Side-chain edits in a nanobody against a glutamate synthase domain protein

The target is the glutamate synthase alpha subunit C-terminal domain-containing protein from Planctomycetia.

Target sequence: MTEPEPPPPIAVPELRDYHQINAEIVRRLNRGETHVRLEGVERQRLLVAGLTGPWEATVELVGDAGPELAAGMDAPGIVVVCRGSSADGAGSGLKAGSLLLHGPTGTAVGYAQAGGLIVALGPVGPRAGLRMSGGELVLSTSAGPLAGEGQTGGRLYLPTTDVGPHAGWNARGGVRSTVDAALRARLRFS

Starting nanobody, numbered sequentially along the chain: EVQLVESGGGVVQPGRSLRLSCAASGFTISSYVMHWVRQAPGKGLEWIGNIFDDGSTLYNPSLKSLVTISRDDSTNTLYLQMNSLRAEDTAIYYCARVTVGKWIDIYWGKGTLVTVSS

Predicted structure:
Amino acid sequence: MTEPEPPPPIAVPELRDYHQINAEIVRRLNRGETHVRLEGVERQRLLVAGLTGPWEATVELVGDAGPELAAGMDAPGIVVVCRGSSADGAGSGLKAGSLLLHGPTGTAVGYAQAGGLIVALGPVGPRAGLRMSGGELVLSTSAGPLAGEGQTGGRLYLPTTDVGPHAGWNARGGVRSTVDAALRARLRFS
Amino acid sequence: EVQLVESGGGVVQPGRSLRLSCAASGFTISSYVMHWVRQAPGKGLEWIGNIFDDGSTLYNPSLKSLVTISRDDSTNTLYLQMNSLRAEDTAIYYCARVTVGKWIDIYWGKGTLVTVSS
Repeated sequence: MTEPEPPPPIAVPELRDYHQINAEIVRRLNRGETHVRLEGVERQRLLVAGLTGPWEATVELVGDAGPELAAGMDAPGIVVVCRGSSADGAGSGLKAGSLLLHGPTGTAVGYAQAGGLIVALGPVGPRAGLRMSGGELVLSTSAGPLAGEGQTGGRLYLPTTDVGPHAGWNARGGVRSTVDAALRARLRFS
Repeated sequence: EVQLVESGGGVVQPGRSLRLSCAASGFTISSYVMHWVRQAPGKGLEWIGNIFDDGSTLYNPSLKSLVTISRDDSTNTLYLQMNSLRAEDTAIYYCARVTVGKWIDIYWGKGTLVTVSS
């Protein structure tokens, strides 16, 4: 039995703006694709923003994402994977679904996150989890200042000792834990 | 059964180079994104870099000139080359396999200790 040939990637530079790119993602998901790959990502803003639906799939970005990657996504079966770096506000307002950031990310990752899961494997900038109200945000490396600023809910997993100045400033709720404890509890070890 | 076994750690003098290995079994290493991560005493995890299924790599900018990640598909082994070692490179070094399906799953090895000391 032969494996079907995977669908061609979305060639991002051939589309004019994030509206067109996001619409193509939705069309592919509606056709039943379970792995939608974007190539040539060069800091376009709002990629995958507002994606809402019942799909089960991976949306993978090859390149460097611009601001507000996956902002406001409410798609519990979607995992967005950014292979490169991402800019400010990745996962802002995330409601459901997962965002995996392989590379460095900018300020305010998970700003106002209300649900879902964000895993930042690379370094993150200041104000990670600003005003977070729900979901899980995993910061695997050194965070900039003000991680968890204004947090009201959700779980923020911080690096153990190098959390940056003023972690939790003006927080009014939520849980802030070390990334070692959270990662070991959620991740498999051989 | 999936296993990741790091090796090559030990005591090494500052300024020297060291290559760590991560032997994988139970899966094909070139089918997944593999990461190297380290944890220095009293510090959180620090991402070193990764190698994607297509062989492309991405590195922590603060370490980029000092490290190289490669793999040998014939031996199913991931490597981390580290140059110009310093005391602050003392850490437990882990390889990790990242899988994405309905969930994000990260499988960690047991780690290998590198101590940079004169």

All structures and binding effects here are computed rather than measured, and may be mistaken.

Problem. Binder Asp53, in CDR2, forms a salt bridge with target Arg83. What does Asp53Trp do?

Solution. The edit is predicted to be strongly deleterious, so the starting design remains the parent. No reliable binding pose emerges, probably because a bulky, uncharged ring cannot replace the acid's pairing with arginine.

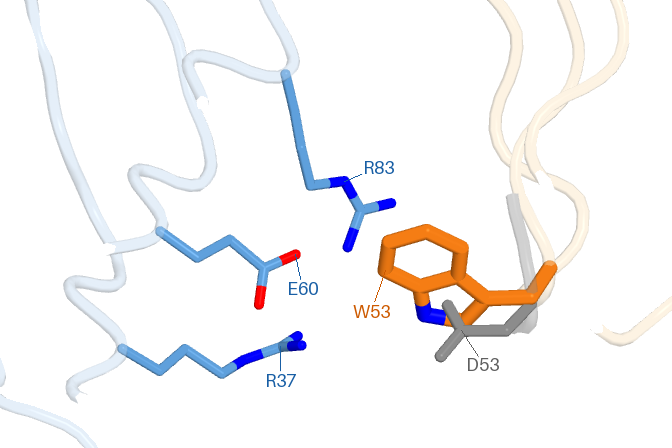
Asp53Trp, with the old side chain gray, the new one orange, and target Arg37, Glu60 and Arg83 blue. Throughout, dashed lines are the polar contacts of just the one model drawn; a bond that most other predictions lack is treated as absent in the text.

Problem. Binder Val33, in CDR1, rests against target His102. How does Val33Ala fare?

Solution. It is predicted to be beneficial, and this variant becomes the parent. Alanine only grazes the histidine, which suggests that leaving room here matters more than direct contact.

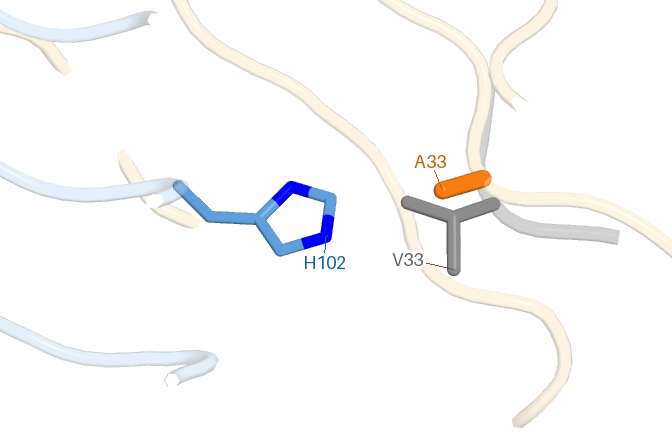
Val33Ala beside target His102.

Problem. In CDR2, binder Leu58 lies against target Gly84. What follows from Leu58Tyr?

Solution. The predicted effect is neutral, and the parent is kept. Tyrosine reaches target Arg83 as well as Gly84, and binder His35 gains packing against target His102. Extra contact evidently need not improve a design.

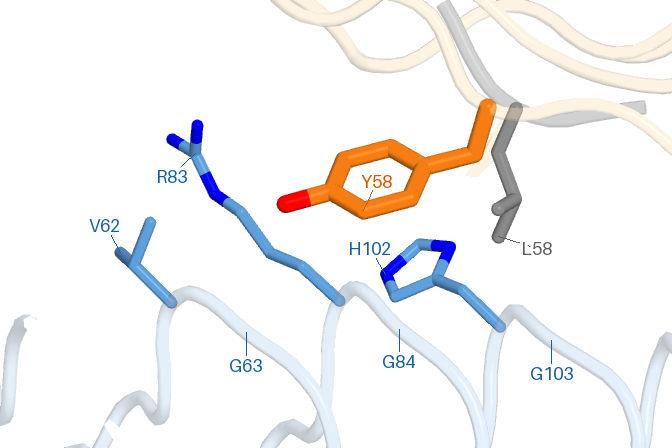
Leu58Tyr near target Arg83, Gly84 and His102.

Problem. Binder Ile104, in CDR3, sits on target Val79, Leu100 and Val119. What happens with Ile104Arg?

Solution. This variant is predicted to be strongly deleterious and is dropped. The binder can no longer be placed with confidence. These strand residues form a hydrophobic patch, where burying a charge is likely costly.

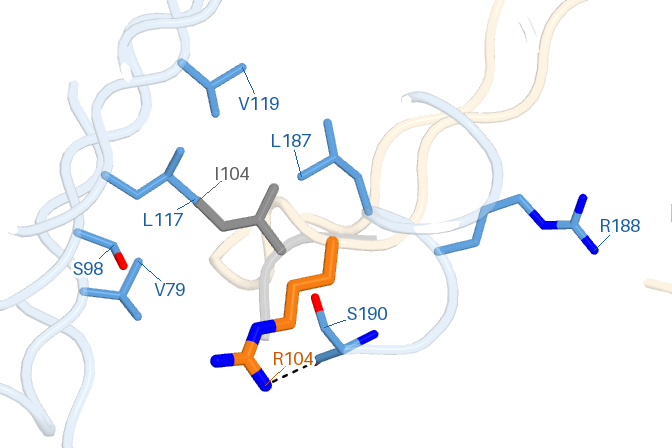
Ile104Arg with target Val79, Leu117 and Val119.

Problem. The ring of binder Phe52, in CDR2, contacts target Arg83 and His102. How does Phe52Arg compare with the parent?

Solution. It is predicted to be deleterious, so phenylalanine stays. Arginine still touches target Arg83 but loses His102. Salt bridges from binder Asp53 and Asp54 to target Arg83 disappear, as does one from binder Lys102 to target Glu56, despite new packing elsewhere. The added positive charge may disturb the neighboring pairs.

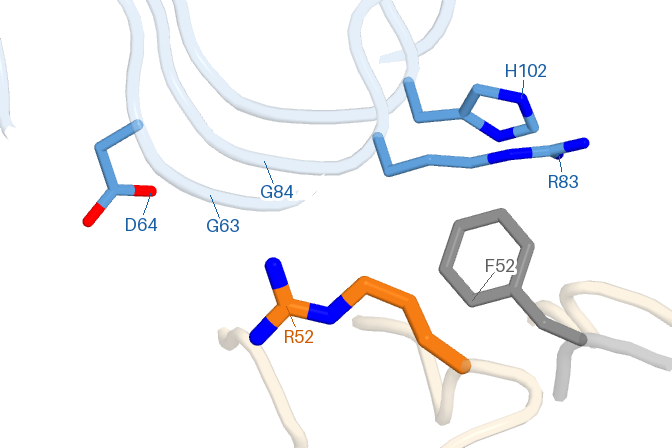
Phe52Arg among target Asp64, Arg83 and His102.

Problem. Phe52Ser puts a small polar group in place of that same ring against target Arg83 and His102. What is the effect?

Solution. Serine is also predicted to be deleterious and is not kept. It only brushes target Arg83. The salt bridges survive this time, so losing the ring's packing seems costly in itself.

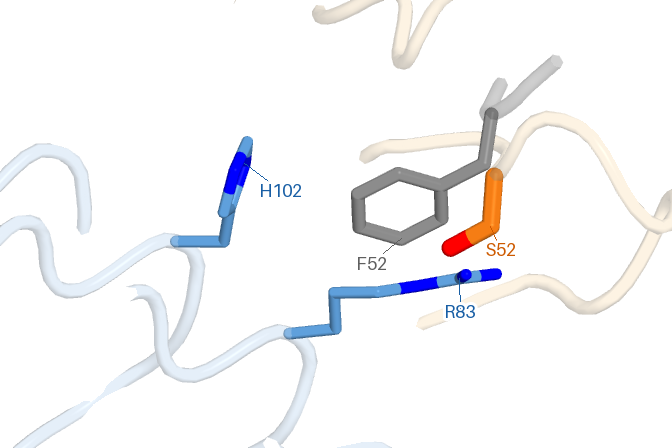
Phe52Ser beside target Arg83 and His102.

Problem. Binder Asn50, in CDR2, hydrogen-bonds to target His102. What comes of Asn50Glu?

Solution. A strongly deleterious effect is predicted, and the parent stands. The model finds no dependable pose. Glutamate is longer, charged and unable to donate a hydrogen bond, any of which might suit this spot poorly.

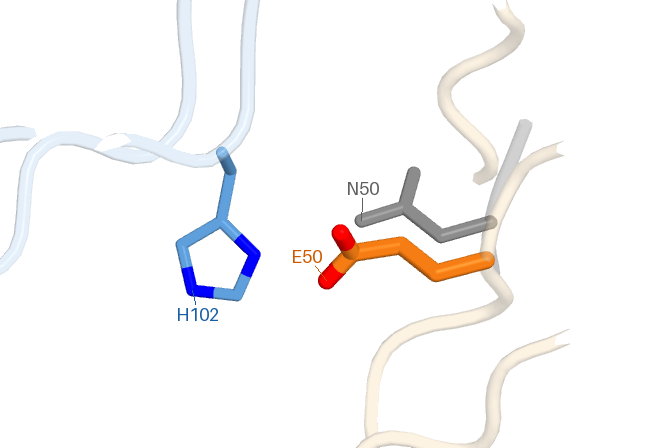
Asn50Glu next to target His102.

Problem. In CDR3, binder Val100 meets target Val79 and Val81. What does the extra carbon of Val100Ile do?

Solution. The edit is predicted to be deleterious, and valine is retained. Isoleucine also reaches target Leu100, and binder Ser56 gains a hydrogen bond to target Arg83, but binder Trp103 loses target Arg188 and Phe189. The added bulk may shift CDR3.

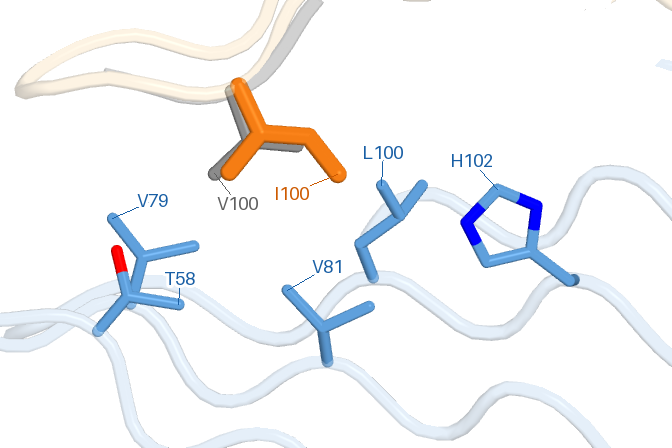
Val100Ile with target Val79, Val81 and Leu100.

Problem. Binder Ala33 makes only faint contact with target His102. How does Ala33Asn turn out?

Solution. It is predicted to be strongly deleterious, so alanine stays. The histidine contact remains faint, while binder Tyr94 gains a hydrogen bond to target Arg184 and binder Val100 reaches target Thr58. These contacts do not explain the result, though alanine's advantage over both valine and asparagine suggests limited space.

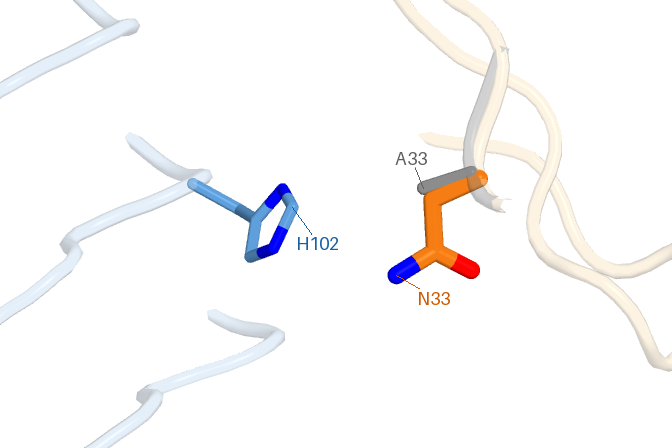
Ala33Asn beside target His102.

Problem. Binder Ile106, in CDR3, lightly touches target Val119, Leu121, Leu183, Arg186 and Leu187. What is expected of Ile106Val?

Solution. This edit is predicted to be beneficial and joins Val33Ala in the parent. Valine grazes target Leu121, Ala185 and Leu187, while binder His35 and Val37 gain packing against target His102 and Thr141, respectively. A shorter side chain may let the surrounding surface settle closer.

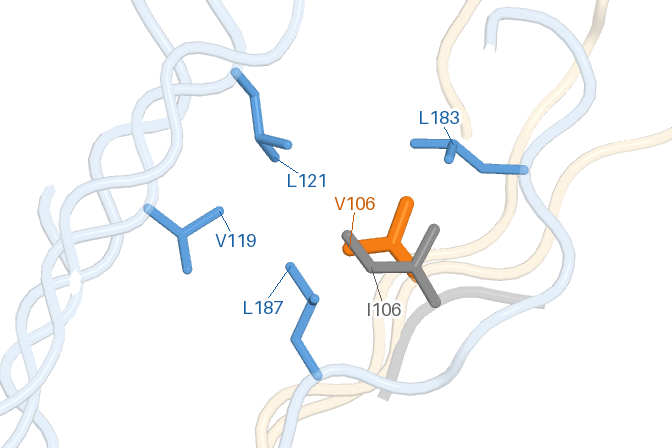
Ile106Val among target Val119, Leu121, Leu183 and Leu187.

Problem. In this parent, binder Phe52 still lies against target Arg83 and His102. What does Phe52Asp bring?

Solution. The variant is predicted to be strongly deleterious and is set aside. Aspartate contacts target Arg83 and forms a salt bridge with it, but loses His102. Complementary charge apparently cannot substitute for a ring spanning both residues.

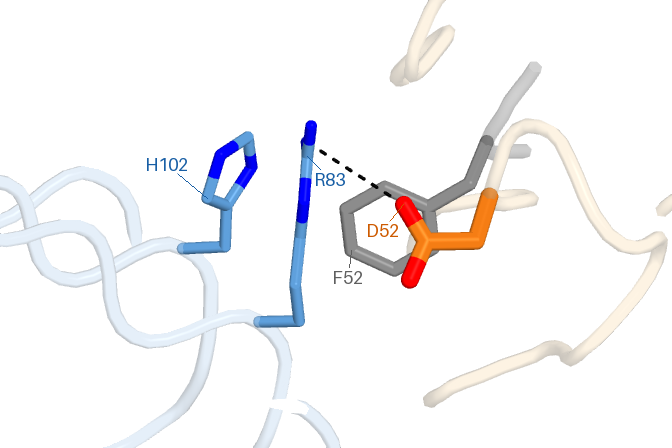
Phe52Asp with target Arg83 and His102.

Problem. Binder Val98, in CDR3, nestles against target His102 and Leu121. How does Val98Tyr fare?

Solution. Tyrosine is predicted to be strongly deleterious, leaving the parent unchanged. No convincing complex is modelled, plausibly because the large ring cannot fit where valine sits.

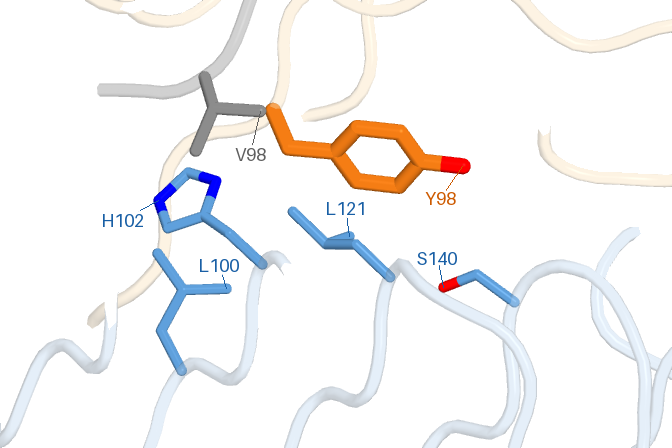
Val98Tyr near target Leu100, His102, Leu121 and Ser140.

Problem. Phe52Arg again replaces the ring touching target Arg83 and His102, now in the parent carrying Val106. What results?

Solution. Here it is predicted to be strongly deleterious, and it is discarded. With the pose uncertain, no new contacts can be read. Lost ring packing and repulsion from target Arg83 are plausible causes.

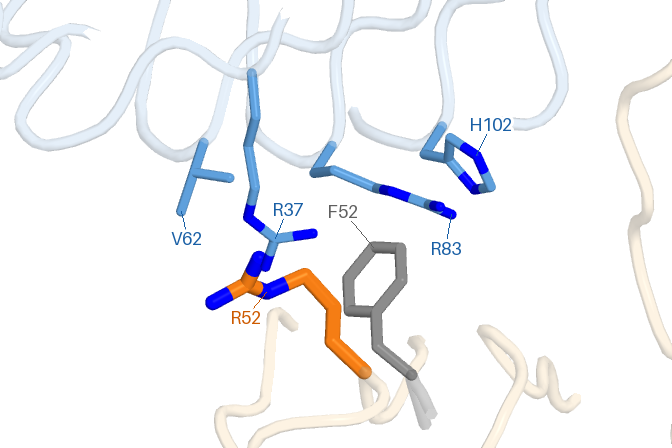
Phe52Arg with target Arg37, Val62, Arg83 and His102.

Problem. Binder Val100 still contacts target Val79 and Val81. How does Val100Ile behave alongside binder Val106?

Solution. The prediction is strongly deleterious, so valine remains. Isoleucine again adds target Leu100, and the binder framework gains contacts with target Ser140 and Thr161. However, binder Trp103 loses target Arg188, binder Ile104 loses target Val119, and binder Asp105 loses a salt bridge to target Arg186. A local gain again seems to displace the rest of CDR3.

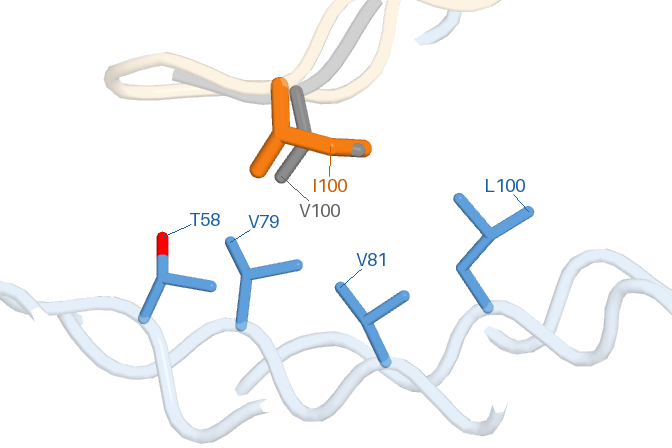
Val100Ile among target Thr58, Val79, Val81 and Leu100.

Problem. Phe52Glu places a longer acid than aspartate where the binder's ring meets target Arg83 and His102. What is the outcome?

Solution. It is predicted to be strongly deleterious and is not carried forward. No trustworthy pose is found. Like the other replacements here, glutamate lacks the flat aromatic surface that this site appears to prefer.

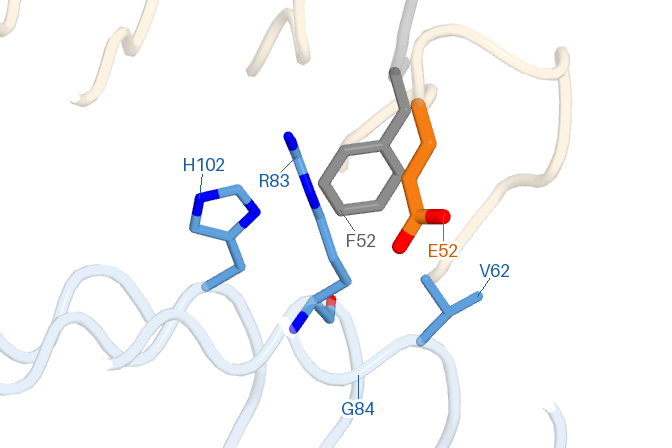
Phe52Glu near target Val62, Arg83, Gly84 and His102.

Problem. Binder Thr99, in CDR3, has no consistent contact with the target. What does Thr99Ala do?

Solution. The edit is predicted to be beneficial and is kept. Alanine makes no lasting target contact either, so contacts do not explain the gain. An effect on the shape of CDR3 is one possibility.

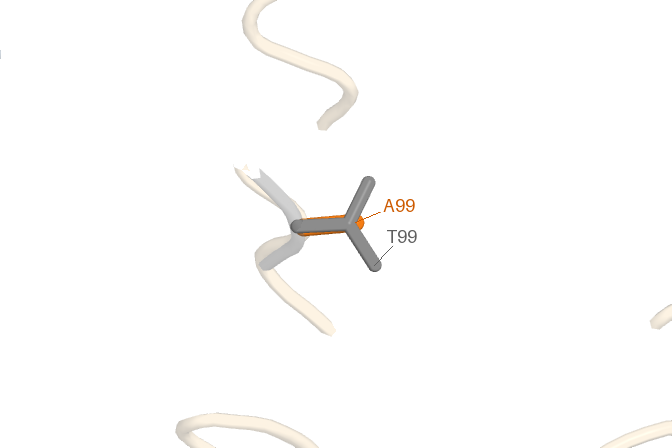
Thr99Ala, with no target residue close enough to draw.

The best variant overall combines Val33Ala, Thr99Ala and Ile106Val. Together they are predicted to be strongly beneficial relative to the start, and the interface is modelled with confidence.

Final sequence: EVQLVESGGGVVQPGRSLRLSCAASGFTISSYAMHWVRQAPGKGLEWIGNIFDDGSTLYNPSLKSLVTISRDDSTNTLYLQMNSLRAEDTAIYYCARVAVGKWIDVYWGKGTLVTVSS

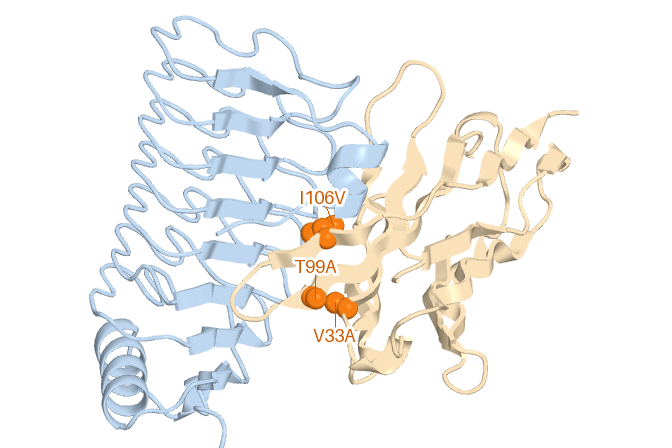
The final complex, with the target pale blue, the binder pale orange and the side chains that differ from the start as orange spheres.

Against this target, the predictions favor compact hydrophobic side chains in CDR3: binder Val98 on target His102 and Leu121, and binder Val100 and Ile104 on the patch formed by target Val79, Val81, Leu100 and Val119. They also favor an aromatic ring at binder position 52, spanning target Arg83 and His102. Binder Asn50 and Asp53 are preferred to the replacements tried, although neither holds a steady contact in the final model.

Unedited binder positions support that model too. His35 hydrogen-bonds to target His102, Asp54 and Asp105 pair with target Arg83 and Arg188, respectively, and the binder's Trp47 and Trp103 cover target loops.

The predictions prefer small residues at binder positions 33, 99 and 106, namely alanine, alanine and valine. They disfavor added bulk at 98 or 100, a positive charge at 104, and polar or charged replacements at 52, even one that makes a new salt bridge.